A minibinder for an Mrr domain-containing protein from Cystobacterineae

The target is a type IV restriction endonuclease Mrr domain-containing protein from Cystobacterineae, or possibly one domain of it.

Target sequence: MEAGEARYVDWVRSLGRAGLIELWTQVQEARDLWPWPPGRAFEYLILRAFQLEGARVIWPYWGQWEQVDGAVYVDGLSCLVECKHWQEPVDFSPIAKFKVRVDRRPPAALGLMFSVKGFTEPALREAYAQPLRNVLLWHGRDVSLALRGGMRAALGAKWRKAVEEAQVDYELKAEDLR

Starting binder, 70 residues: SDPNESPEDRRERERRRERLLQSFSRVNGEELGISPEEFERKYLEAVRRAGPGDARALFRLLDELFDEYQ

The site on the target combines a helical surface, bearing Y8, W11 and the acidic E22 and E29, with a loop running through W34, P35, W36 and P37. The binder meets it with three helices. Each round makes its substitutions in the best design so far and is compared with that design. All structures and outcomes here are computed predictions, and none has been checked by experiment.

1. F24L with D63E is computed to be strongly unfavorable. Binder F24, in helix 1, rests against target Y8, W11 and W36, while binder D63, in helix 3, hydrogen-bonds to the backbone of target G4. The variant has no reliable placement. Leucine may fill the aromatic cluster poorly, or the longer glutamate may misplace the hydrogen bond.

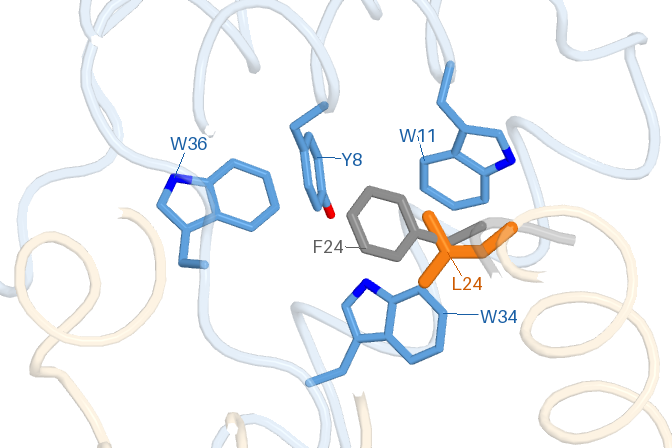
F24L beside target Y8, W11 and W36, with the old side chain gray, the new one orange and target residues blue. Dashes in these pictures mark polar contacts in a single prediction; the text goes by what most predictions agree on, which may be fewer bonds.

2. D2H with L20Y is computed to be very unfavorable. Binder D2, in a loop, only grazes target R31, but L20 in helix 1 sits among target W11, E22, L23 and W36. No dependable binding mode emerges, plausibly because tyrosine is too large for the space leucine occupies.

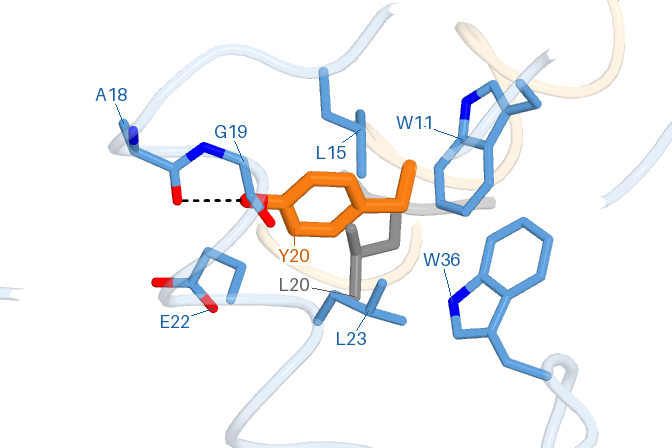
L20Y among target W11, E22, L23 and W36.

3. The pair N28M and L44Q is computed to be unfavorable. In helix 1, methionine turns a glancing contact with target R7 into real packing, but in helix 2, glutamine gives up leucine's contact with target P35. Binder Y43 and R16 also lose hydrogen bonds to target P35 and T25, respectively, and binder A55 leaves target P37. A looser hold on the target loop may outweigh the gain.

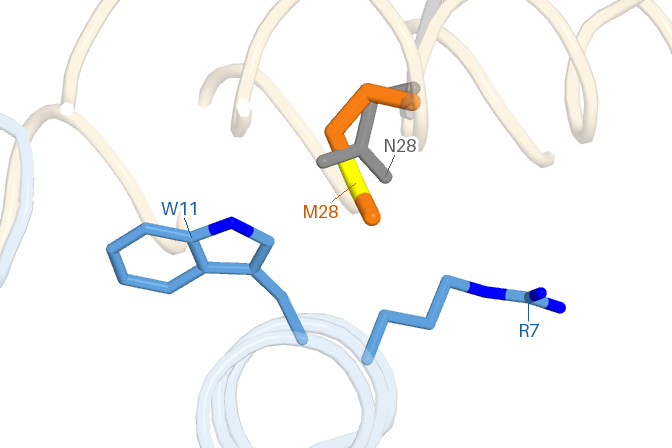
N28M near target R7 and W11.

4. L58H and F59I, both in helix 3, are computed to be roughly neutral and are not kept. Where leucine only skims the target loop, histidine hydrogen-bonds to the P35 backbone and meets P37. Isoleucine retains target G4 and E5 but lacks phenylalanine's reach to Y8 and P37. Gains and losses may cancel.

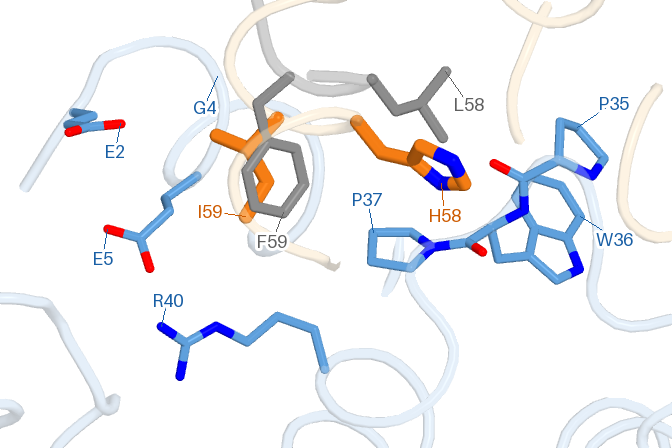
F59I and L58H with target G4, E5, P35 and P37.

5. Combining R13H with L20W is computed to be highly unfavorable. Binder R13 in helix 1 originally lies against target E29, and the variant cannot be placed with confidence. As in round 2, a large ring at binder position 20 may crowd target W11 and W36, although the loss of arginine could contribute.

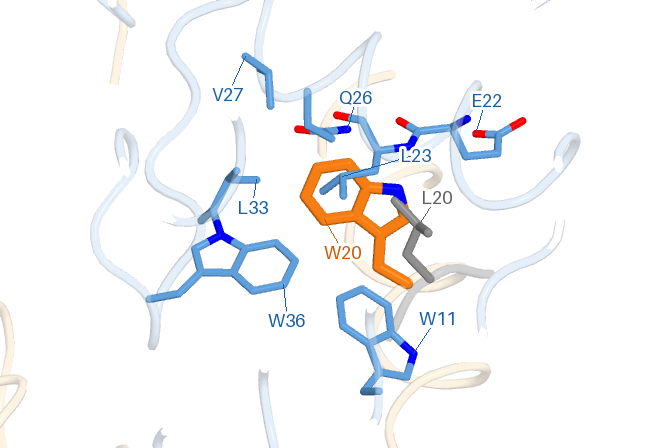
L20W among target W11, L23, Q26 and W36.

6. F24P with F59P is computed to be strongly unfavorable. Both binder phenylalanines contact target Y8, from helices 1 and 3, and the new complex is uncertain. Proline removes these aromatic surfaces and lacks the amide hydrogen needed within a helix, so both packing and fold probably suffer.

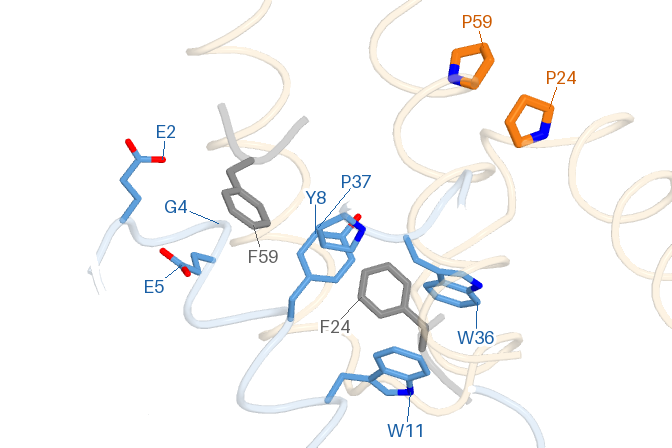
F24P and F59P laid onto the earlier pose, with target Y8, W11, W36 and P37.

7. S23W with P52D is computed to be unfavorable by a wide margin. Binder S23 in helix 1 hydrogen-bonds to target W11, whereas binder P52, in a loop, makes no lasting contact. The variant finds no well-defined position. Tryptophan may put bulk where a small hydroxyl fits, and removing proline could alter the binder's loop.

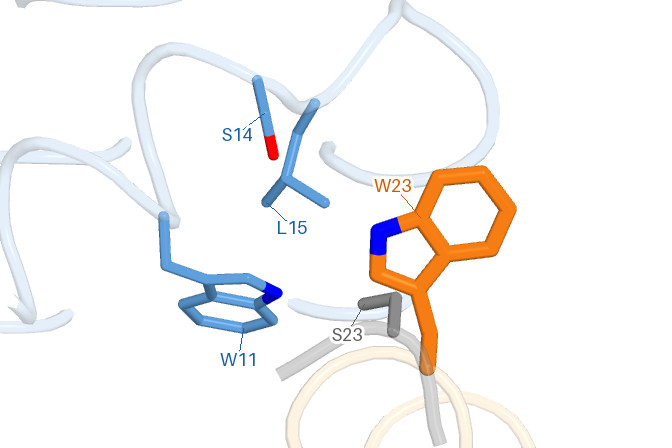
S23W beside target W11, S14 and L15.

8. R17M with A55S is computed to be favorable. Binder R17 in helix 1 only brushes the target, whereas methionine settles against target Q26, W34, P35 and W36. Serine in helix 3 keeps alanine's contact with target P37, and binder R16 loses its hydrogen bond to target T25. A flexible, nonpolar chain seems to suit the ring-rich loop, though neither substitution is tested alone. Both are carried forward.

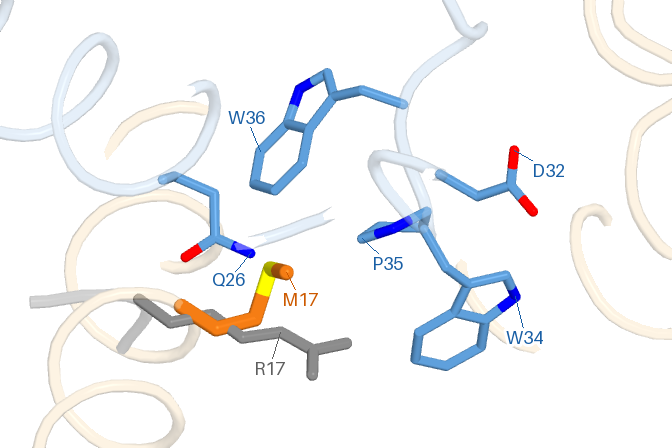
R17M with target Q26, W34, P35 and W36.

9. F24D with Y43F is computed to be very unfavorable. Aspartate brings charge to the position facing the target's aromatic cluster, and phenylalanine removes the hydroxyl of binder Y43 in helix 2, which here hydrogen-bonds to target Y8 and the P35 backbone. The binder adopts a different pose, with its F43 against target A96 and K97. The cost of burying a carboxylate is a likely cause.

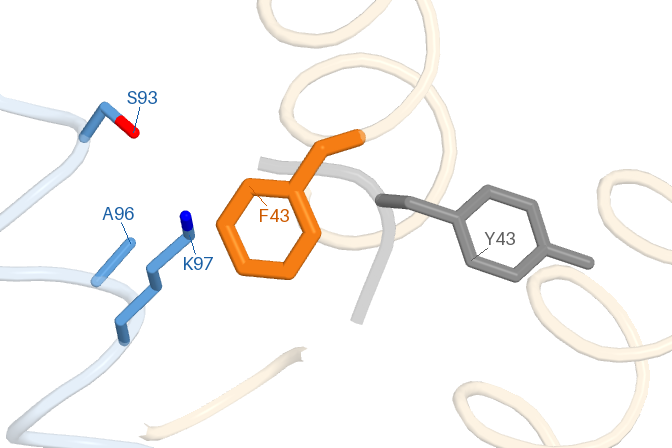
Y43F near target S93, A96 and K97, with the old binder laid onto the new pose.

10. R16L and N28E together are computed to be strongly unfavorable. Binder R16 in helix 1 lies along target E22 and T25 and forms a salt bridge with E29, which leucine cannot do. Glutamate might in principle pair with target R7, but the modelled complex is too uncertain to show this.

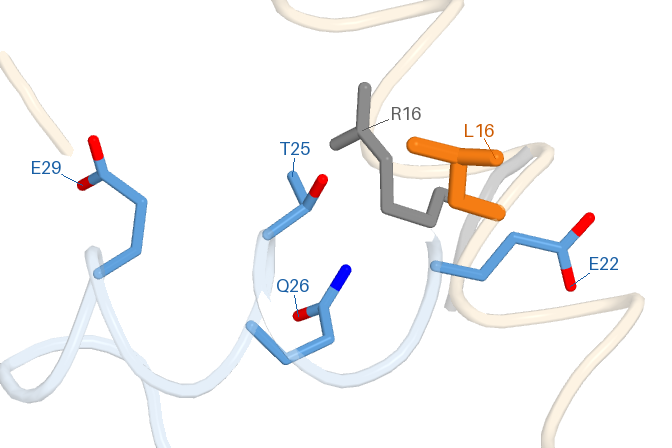
R16L beside target E22, T25 and E29.

11. L58K with F59R is computed to be highly unfavorable. Binder L58 has only marginal contacts, while F59 spans target G4, E5, Y8 and P37. No trustworthy arrangement results. Two positive charges probably replace this nonpolar face poorly, despite the acidic target residues nearby.

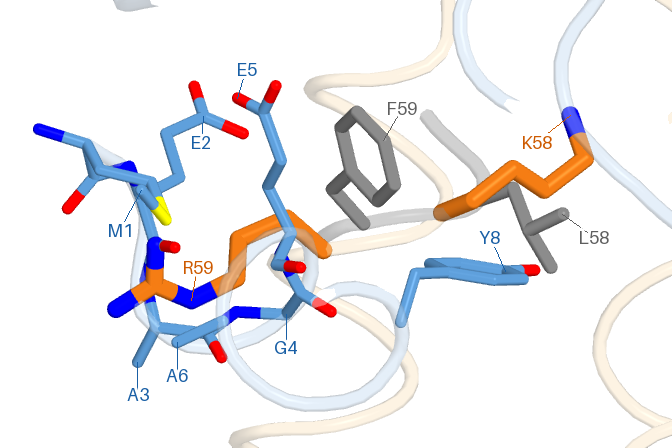
F59R and L58K laid onto the earlier pose, with target E2, G4, E5 and Y8.

12. Y43W and V47F, both in helix 2, are computed to make little difference and are not kept. Tryptophan stays against target P35 without tyrosine's hydrogen bonds, and phenylalanine keeps valine's contact with target W34 but not P35. Binder L21 gains target W34, while binder M17 and F24 lose target P35 and Y8, respectively. The larger rings seem merely to redistribute the packing.

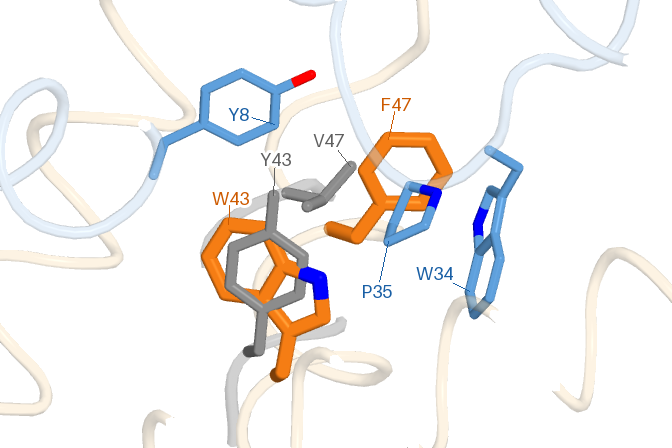
Y43W and V47F with target Y8, W34 and P35.

13. F24I with S55T is computed to be very unfavorable. The original residues meet the target's aromatic cluster and P37, respectively, and the variant's contacts cannot be assigned reliably. Both replacements branch close to the backbone, which helices tend to disfavor, and isoleucine offers no flat ring to the cluster.

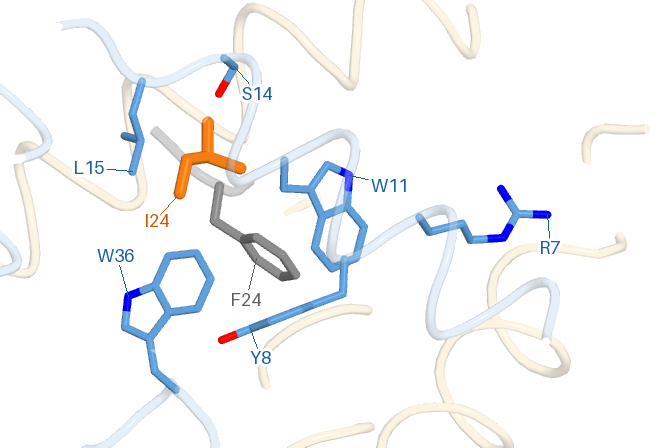
F24I beside target Y8, W11 and W36.

14. M17R with S55G is computed to be strongly unfavorable. Arginine forms a salt bridge with target D32 and keeps W34, but abandons Q26, P35 and W36. Glycine scarcely reaches target P37 and may loosen helix 3. Even with another new salt bridge, from binder R56 to target E5, charge pairing apparently fails to repay the lost packing.

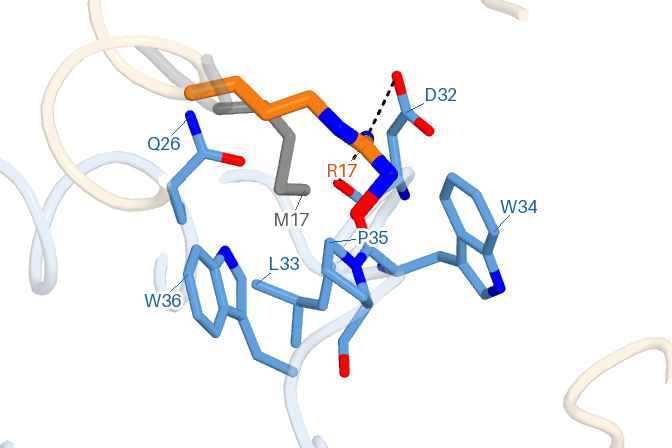
M17R with target Q26, D32, W34 and W36.

15. The pair R16W and L62Y is computed to be unfavorable by a large margin. Tryptophan cannot keep arginine's salt bridge to target E29, and tyrosine enlarges a helix 3 residue that fits against target G4 and R7. The binder's placement is unresolved. Together with round 10, this suggests that positive charge matters at binder position 16.

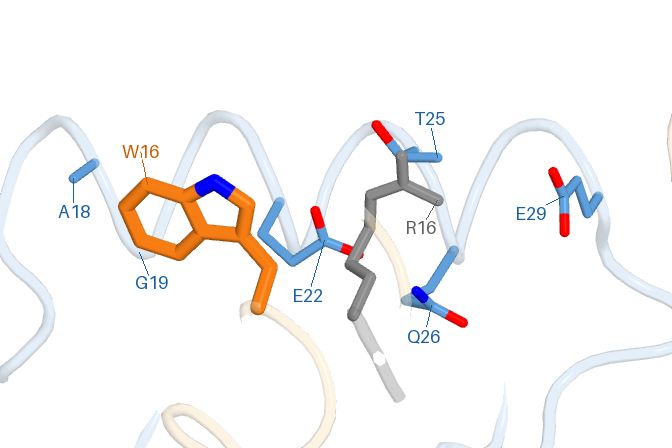
R16W near target E22, T25, Q26 and E29.

16. F24V with V47M is computed to be highly unfavorable. Valine is much smaller than the ring it replaces, and methionine lengthens a side chain already touching target W34 and P35. No convincing complex is obtained. Every replacement of binder F24 so far accompanies a large loss, whatever its partner, which points to a need for that ring.

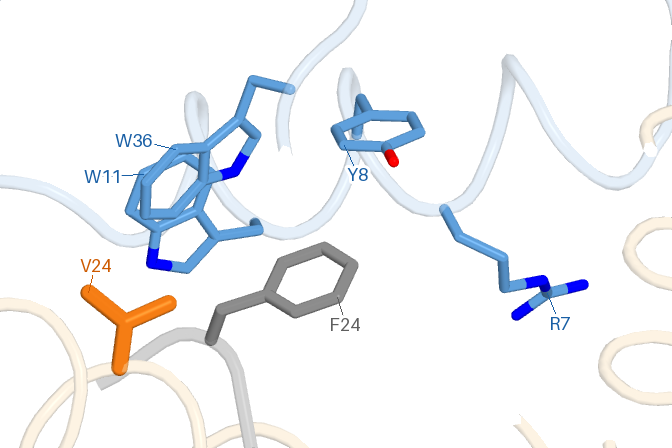
F24V laid onto the earlier pose, with target Y8, W11 and W36.

17. V27F with N28M is computed to be favorable, and both helix 1 substitutions are carried forward. Valine contacts only target W11, whereas phenylalanine covers D10, W11 and S14, and methionine again lies against target R7. The broader packing appears to outweigh the loss of binder Y43's hydrogen bonds. Since N28M also occurs in round 3, its partners may explain the opposite outcomes, although the backgrounds differ.

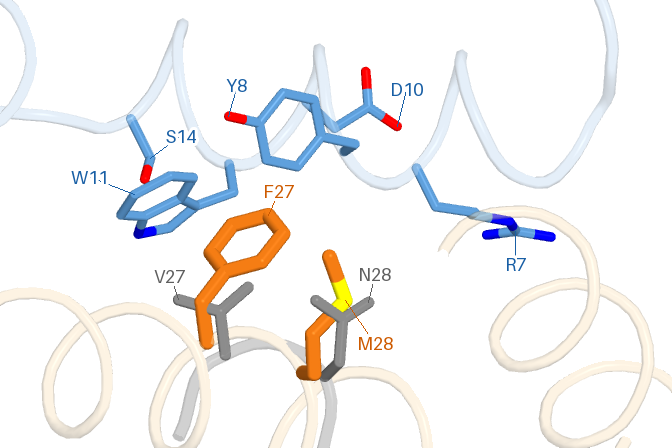
V27F and N28M with target R7, D10, W11 and S14.

18. F27D with D54L is computed to be strongly unfavorable. Binder D54, in a loop, hardly meets target W34, so the likelier cause is aspartate at position 27, which removes a ring from target W11 and would put like charge beside target D10. The variant's pose is too doubtful to confirm this.

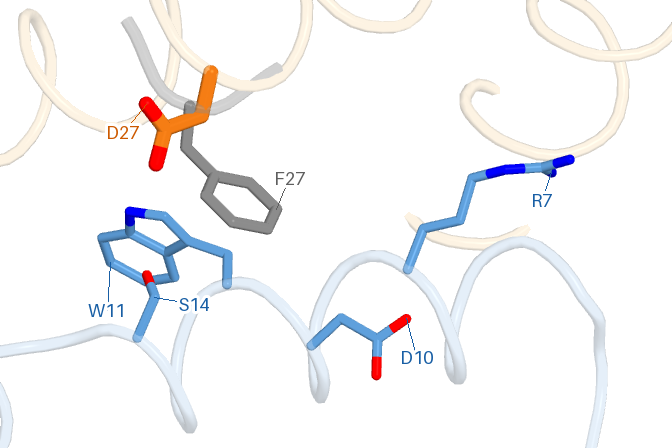
F27D beside target D10, W11 and S14.

The best design overall comes from round 17 and carries R17M, V27F, N28M and A55S. It is computed to be far more favorable than the start, and its interface is predicted with confidence.

Final sequence: SDPNESPEDRRERERRMERLLQSFSRFMGEELGISPEEFERKYLEAVRRAGPGDSRALFRLLDELFDEYQ

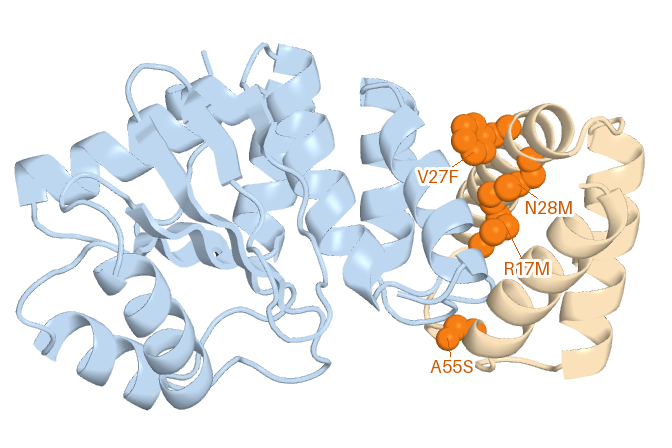
The final complex, with the target pale blue, the binder pale orange and side chains that differ from the start as orange spheres.

The predictions favor a binder that covers target Y8, W11 and W36 with closely fitted nonpolar side chains: leucine at binder position 20 and phenylalanine at 24, extended by phenylalanine at 27 and methionines at 17 and 28. In the final complex these methionines meet target W36 and R7, respectively. Binder position 59 suits a hydrophobic residue, with isoleucine tolerated alongside H58, and positions 43 and 47 accept larger rings against the target loop. Around this core, the favored designs keep binder R16 paired with target E29, binder S23 hydrogen-bonded to target W11, and a small serine at 55 against target P37.

Because the substitutions come in pairs, individual preferences remain inferences. The predictions argue against replacing binder F24 or R16, putting large rings at 20 or 23, bringing charge to 24, 27 or 59, placing proline or glycine in the contact helices, and trading packing for peripheral salt bridges.